Designing a minibinder for an NTR domain-containing protein from Mytilus

Target sequence: MFILFREEAFCRAAFVIRGIVKNSRTLASSWVEFDVEVKDNFKNKVNNMIKVRSPKNSCGVRLTTGSEYLITGEVRSDSLYGRFYYTRLCVWVQILWQNISKDTQTALKTGTFTTC

Starting binder sequence: DIVYEIKVIVVMIMQQKAYELLKKKKQGLSSKEARREFRKFVKKLKKFLKKKGLLSKEVEDNIDETTEYILDLLN

A model of the two together, with the target as the first chain:
Amino acid sequence: MFILFREEAFCRAAFVIRGIVKNSRTLASSWVEFDVEVKDNFKNKVNNMIKVRSPKNSCGVRLTTGSEYLITGEVRSDSLYGRFYYTRLCVWVQILWQNISKDTQTALKTGTFTTC
Amino acid sequence: DIVYEIKVIVVMIMQQKAYELLKKKKQGLSSKEARREFRKFVKKLKKFLKKKGLLSKEVEDNIDETTEYILDLLN
Repeated sequence: MFILFREEAFCRAAFVIRGIVKNSRTLASSWVEFDVEVKDNFKNKVNNMIKVRSPKNSCGVRLTTGSEYLITGEVRSDSLYGRFYYTRLCVWVQILWQNISKDTQTALKTGTFTTC
Repeated sequence: DIVYEIKVIVVMIMQQKAYELLKKKKQGLSSKEARREFRKFVKKLKKFLKKKGLLSKEVEDNIDETTEYILDLLN
């Protein structure tokens, strides 16, 4: 599983964080929006509390409130809603932090994936 | 939810295959050949899932969107 979290996945992401899901809500019938407390920021600074959206379709993600995940994603812009953080199952990573190997956790924390 | 878990596993398998093909491109495989090999892989994956009764519309839509992303990645 950690093989999918490789240099290329890191380099393509706009954000890579370790975060705890604090809350979720349906937004505009199109998205689920998660409130995420950022515990570690591995790429590009984000605020310590961010909102991350996921689509309500076959690539939607299911995140458990109170659980801690490695989350990767992109920034999207919408003419009505502005810029927002976005993740989806088909493209990005959402893995329980406890299911990530210690080697991968160390590599993230030490910046091993810096060669983009 | 078994359907969600299938989608997670399928995406992981598809991205693993994509990674293998990206490595082969660095070793000389063309973009055209990489995309062709990936499409063949997806066809086999769908046949397998259908045979096992696991290729619901939800799973197939997930595969199709993942395929669009990966074909662009291999381009």

All structures and binding effects described here are model predictions, and experiments might show something different.

1. The first candidate combines K7R and N62K and is a much poorer predicted binder than the starting design. Binder K7, in helix 1, and N62, in helix 3, both hydrogen-bond to the backbone of target S58, and K7 also lies against target L89. The candidate cannot be placed reliably on the target. Bulkier side chains may fit badly around this loop, but neither edit can be singled out.

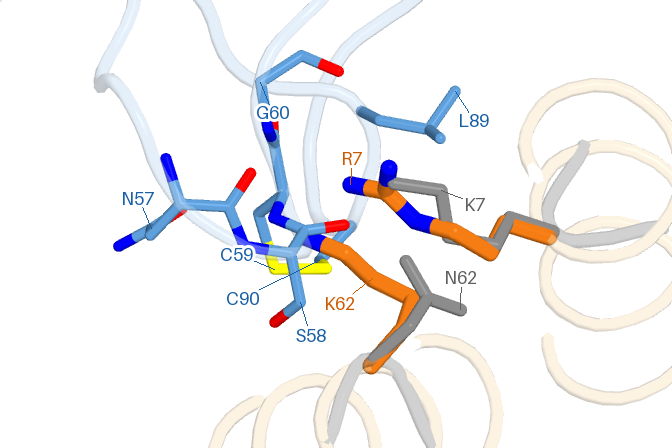
N62K and K7R overlaid on the earlier design's pose near target S58, L89 and C90, with old side chains gray, new ones orange and target residues blue. Here and below, any dashes link polar atoms that lie close in one sampled model; the description keeps to bonds found in a majority of the models.

2. K26L, in helix 1, is predicted to diminish binding. The lysine only grazes target E8, and the leucine makes no consistent contact. Elsewhere, binder Q16 reaches target L4, but binder Y4 leaves target L89 and binder E65 loses its salt bridge to target R88. Removing a positive charge near E8 may matter, though so marginal a contact hardly explains these shifts.

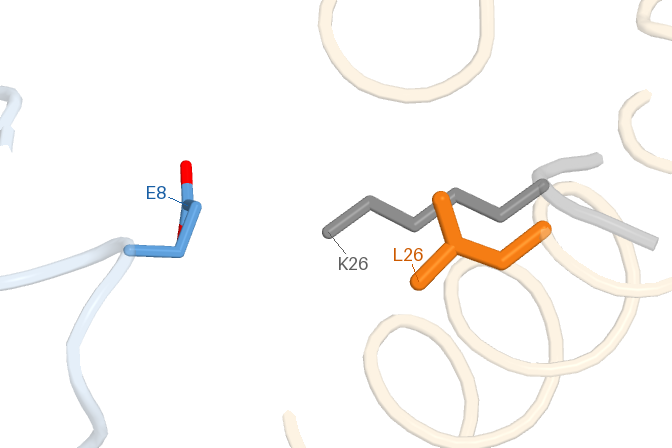
K26L beside target E8.

3. Y4E makes a far poorer predicted binder, with no dependable placement on the target. The original tyrosine, early in helix 1, rests against target V61, R62 and L89 and hydrogen-bonds to the R62 backbone. Glutamate could pair with the arginine, but it is probably a poor cover for the nonpolar valine and leucine.

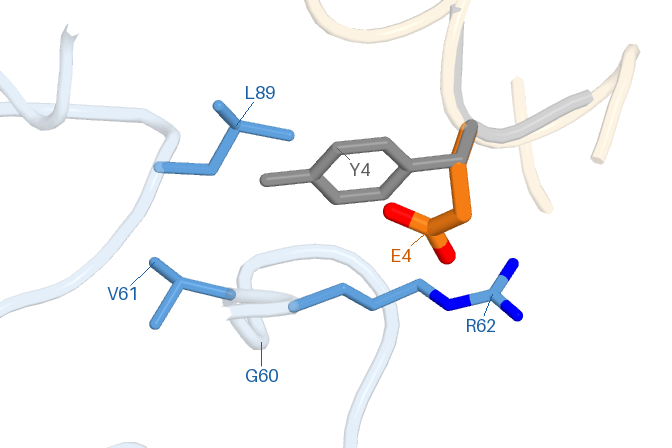
Y4E overlaid on the earlier design's pose, with target V61, R62 and L89.

4. Together, Q15L and E65W are predicted to diminish binding sharply. Binder Q15 hydrogen-bonds to the backbone of target C90, while binder E65 touches target C59 and forms a salt bridge with target R88. Leucine cannot make that side-chain hydrogen bond, and tryptophan swaps the charge for bulk. The model finds no convincing arrangement of the complex, and either edit could be responsible.

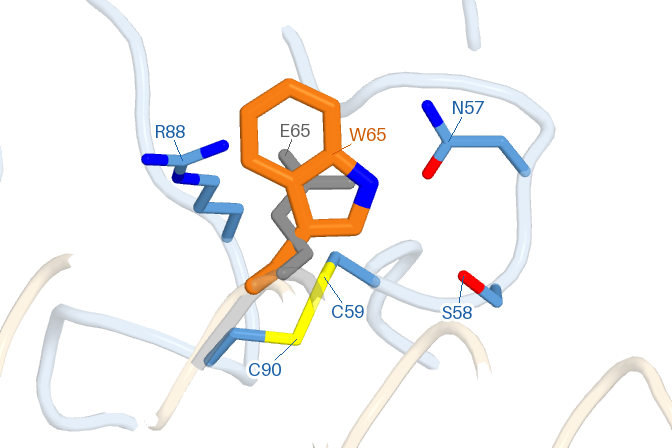
E65W near target C59, R88 and C90.

5. Pairing Y4E with E58M also gives a much poorer predicted binder, whose position on the target is uncertain. Besides removing the tyrosine ring, this candidate replaces a helix 3 glutamate that touches target S58. Since Y4E alone is enough for such a loss, we learn little about the methionine.

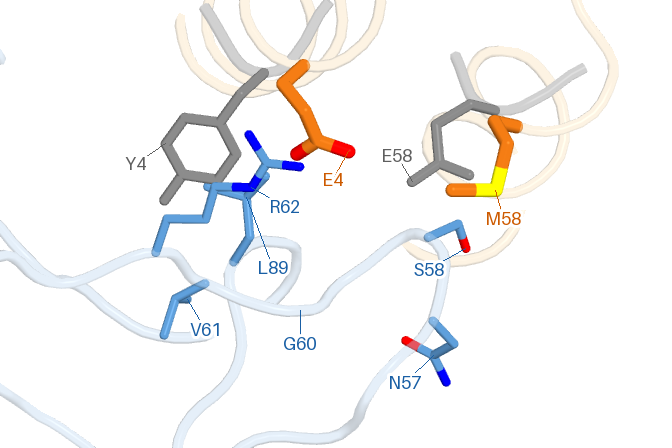
Y4E and E58M with target S58, V61, R62 and L89.

6. The candidate carrying Q15I and L73K is predicted to bind far more poorly. Isoleucine cannot reproduce the hydrogen bond from binder Q15 to target C90. Binder L73, in helix 3, lies against target R12, so a lysine there could bring like charges together. Both explanations are plausible, but the edits are coupled and there is no trustworthy complex to inspect.

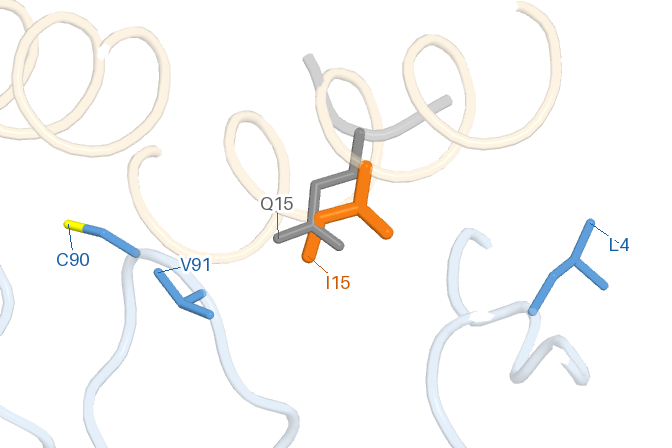
Q15I near target L4, C90 and V91.

7. Y19H leaves predicted binding about the same. The helix 1 tyrosine leans on target R6, and histidine keeps that contact while adding a hydrogen bond to the same arginine. An extra hydrogen bond need not pay, perhaps because it only replaces bonds to water. The starting sequence remains the best design so far.

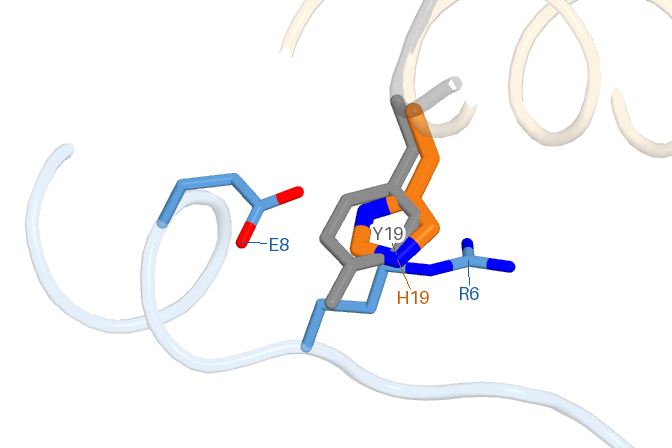
Y19H beside target R6 and E8.

8. M12Q and N62V together are predicted to boost binding. Binder position 12, in helix 1, touches target M1 both before and after. At binder position 62, valine gives up asparagine's hydrogen bonding to target S58 and nestles against S58 and C90 instead. Nearby, binder D61 now touches and hydrogen-bonds to S58, and binder T66 hydrogen-bonds to the C90 backbone, while binder V8 and E58 lose their contacts with target L89 and S58, respectively. A compact nonpolar side chain may seat helix 3 better, although the gain belongs to the pair. Both edits are carried forward.

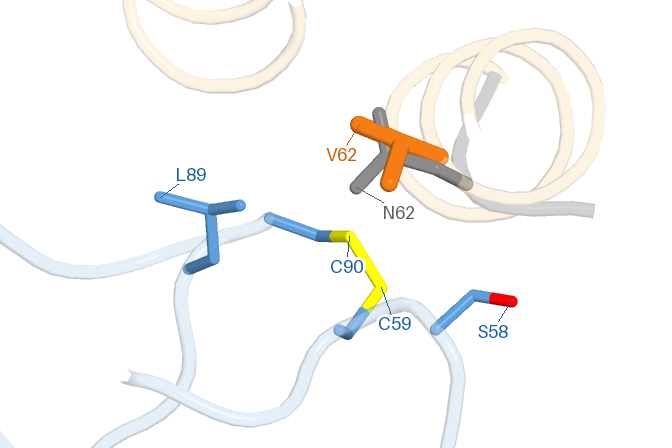
N62V among target S58, C59, L89 and C90.

9. With T66S, predicted binding is essentially level with the best design so far. Serine keeps threonine's hydrogen bond to the backbone of target C90, and binder Y69 gains contact with target R12. This suggests that the hydroxyl is the useful part of this helix 3 residue and the methyl group is dispensable. T66 stays.

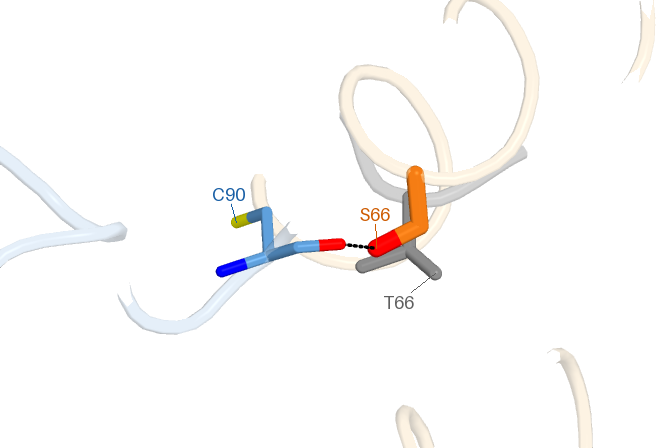
T66S next to target C90.

10. Q15F yields a better predicted binder. In the best design so far, binder Q15 hydrogen-bonds to the backbone of target V91, having shifted from C90. Phenylalanine trades that bond for contact with target V91 and R12. Binder Y69 also settles against R12, while binder L73 slips away from it. A flat aromatic ring plausibly suits both the valine and the long arginine side chain. Leucine and isoleucine came with other edits on the starting sequence, so they do not show whether a ring is required. F15 is carried forward.

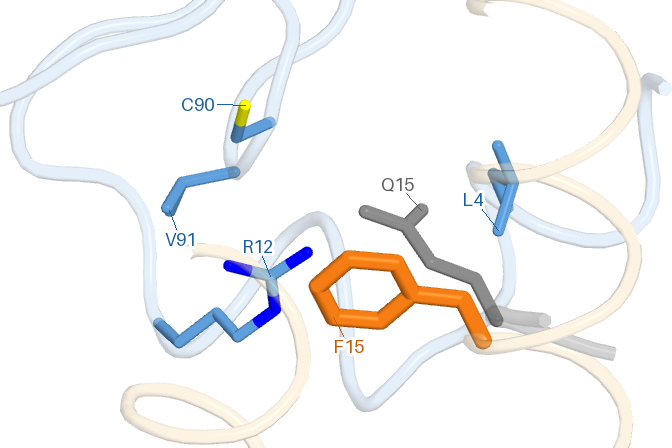
Q15F with target L4, R12, C90 and V91.

11. Applied to this updated design, Y4E is again predicted to diminish binding, though less severely. The glutamate touches target R62 and forms a salt bridge with it, but the tyrosine's contacts with target V61 and L89 and its backbone hydrogen bond are gone. Binder V11 also loses contact with target C90, and binder D61 no longer sits snugly against target S58. The new charge pair apparently cannot replace the broad coverage of the ring.

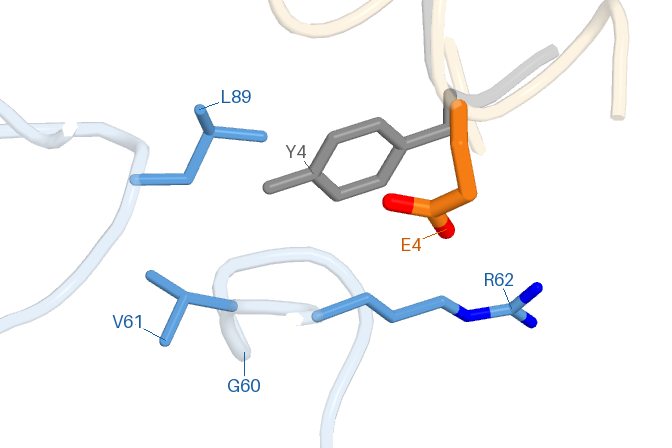
Y4E near target V61, R62 and L89.

12. F15E with L73Y is a much poorer predicted binder. Where binder F15 covers target R12 and V91, glutamate merely brushes V91. At binder position 73, tyrosine reaches target E8, whereas leucine only skims R12. Binder Y4, V11 and Y19 lose contact with target L89, C90 and E8, respectively, suggesting that helix 1 loosens along its length. Losing the phenylalanine is a likely cause, but L73Y may contribute.

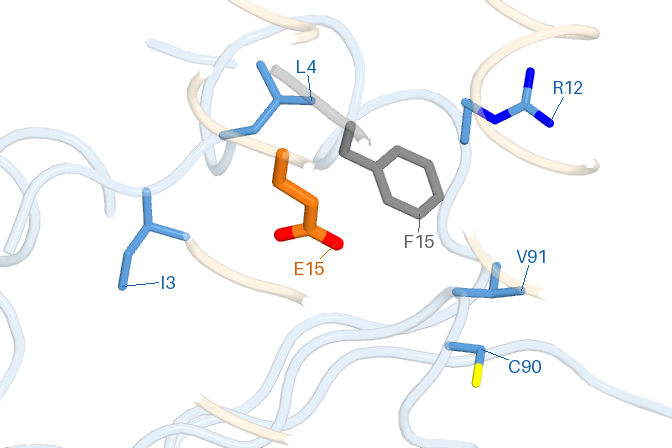
F15E near target R12, C90 and V91.

13. A large drop in predicted binding follows T66I. Isoleucine still touches target C90 but has no hydroxyl to bond to its backbone. Binder V11 loses C90, and binder F15 loses both target R12 and V91. Since serine is tolerated here, the likely problem is the missing hydrogen bond, the extra bulk, or both. Valine sits comfortably at binder position 62, just one helical turn away, so even neighbors can need different chemistry.

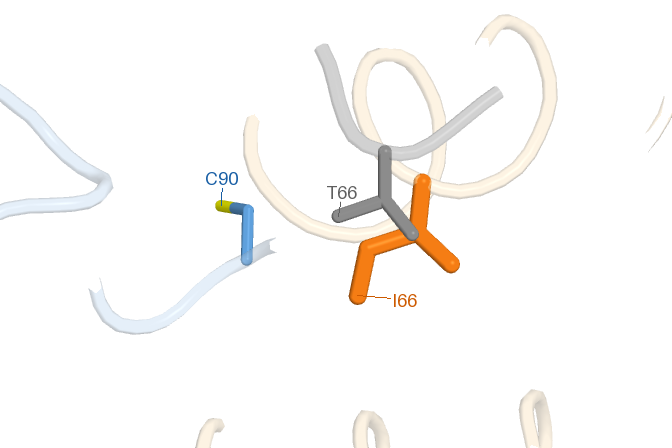
T66I next to target C90.

14. Combining E58K and E65D makes no real difference to predicted binding. Binder residue 58 is at the fringe of target S58 with either charge. Aspartate at binder position 65, though shorter than glutamate, keeps the contacts with target C59 and C90 and the salt bridge to target R88. The acidic group seems to matter more than its reach. Neither edit is kept.

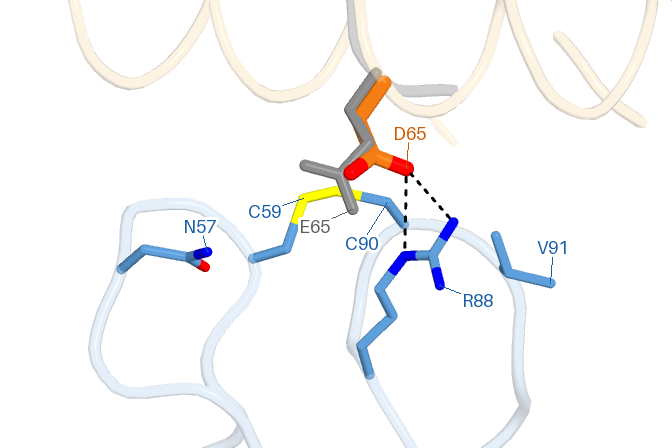
E65D with target C59, R88 and C90.

15. Predicted binding is about unchanged by Q16A. Neither the glutamine nor the alanine at this helix 1 position makes lasting contact with the target, so there is little to gain or lose, even directly beside binder F15. The best design so far keeps Q16.

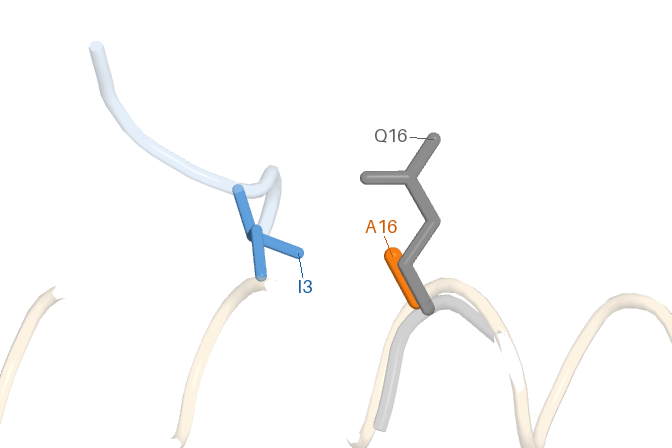
Q16A with target I3.

16. K7A together with E65D is predicted to diminish binding greatly. Binder K7 hydrogen-bonds to the backbone of target S58 and runs along target L89, whereas alanine loses the bond and scarcely reaches L89. Binder V11 picks up contact with L89, evidently without compensating. Binder D65 again preserves the glutamate's contacts, and it was tolerated alongside E58K. That points to K7A as the likelier cause, although it is not tested alone.

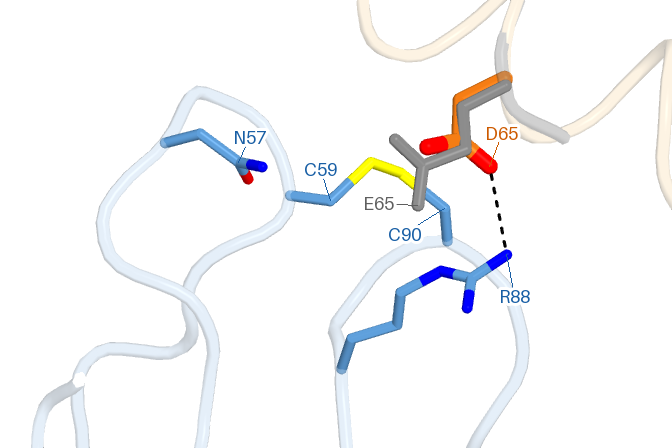
E65D near target C59, R88 and C90.

The best design overall comes from candidate 10. It carries M12Q, Q15F and N62V, is a better predicted binder than the starting design, and has a confidently modelled interface.

Final binder sequence: DIVYEIKVIVVQIMFQKAYELLKKKKQGLSSKEARREFRKFVKKLKKFLKKKGLLSKEVEDVIDETTEYILDLLN

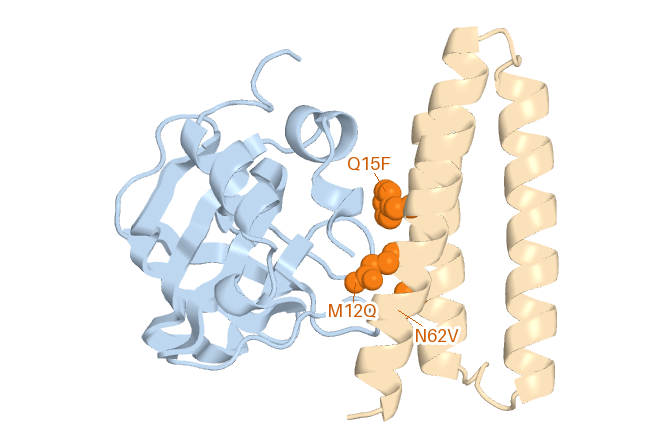
The final complex, with the target pale blue, the binder pale orange and side chains that differ from the start shown as orange spheres.

For this target, the predictions favor a binder whose helices 1 and 3 engage the loops at S58 to R62 and R88 to W92, along with helical R12. On binder helix 1, they favor tyrosine at position 4 to cover target V61, R62 and L89, and phenylalanine at 15 against target R12 and V91. Lysine at 7 appears valuable for reaching both the target S58 backbone and L89.

On binder helix 3, the predictions favor a small hydroxyl side chain at 66 for the target C90 backbone, and are consistent with either acidic residue at 65 facing target R88. Valine at 62 is favored in combination with glutamine at 12. Binder D1, V11, Y19, D61 and Y69 add contacts whose individual worth is largely untested, while positions 16, 19 and 58 tolerate the replacements tried.

The clearest things to avoid are glutamate at binder position 4 and isoleucine at 66, and leucine at 26 is also disfavored. Evidence from paired edits further cautions against replacing K7, putting an acid at 15, or placing lysine at 62 or tryptophan at 65.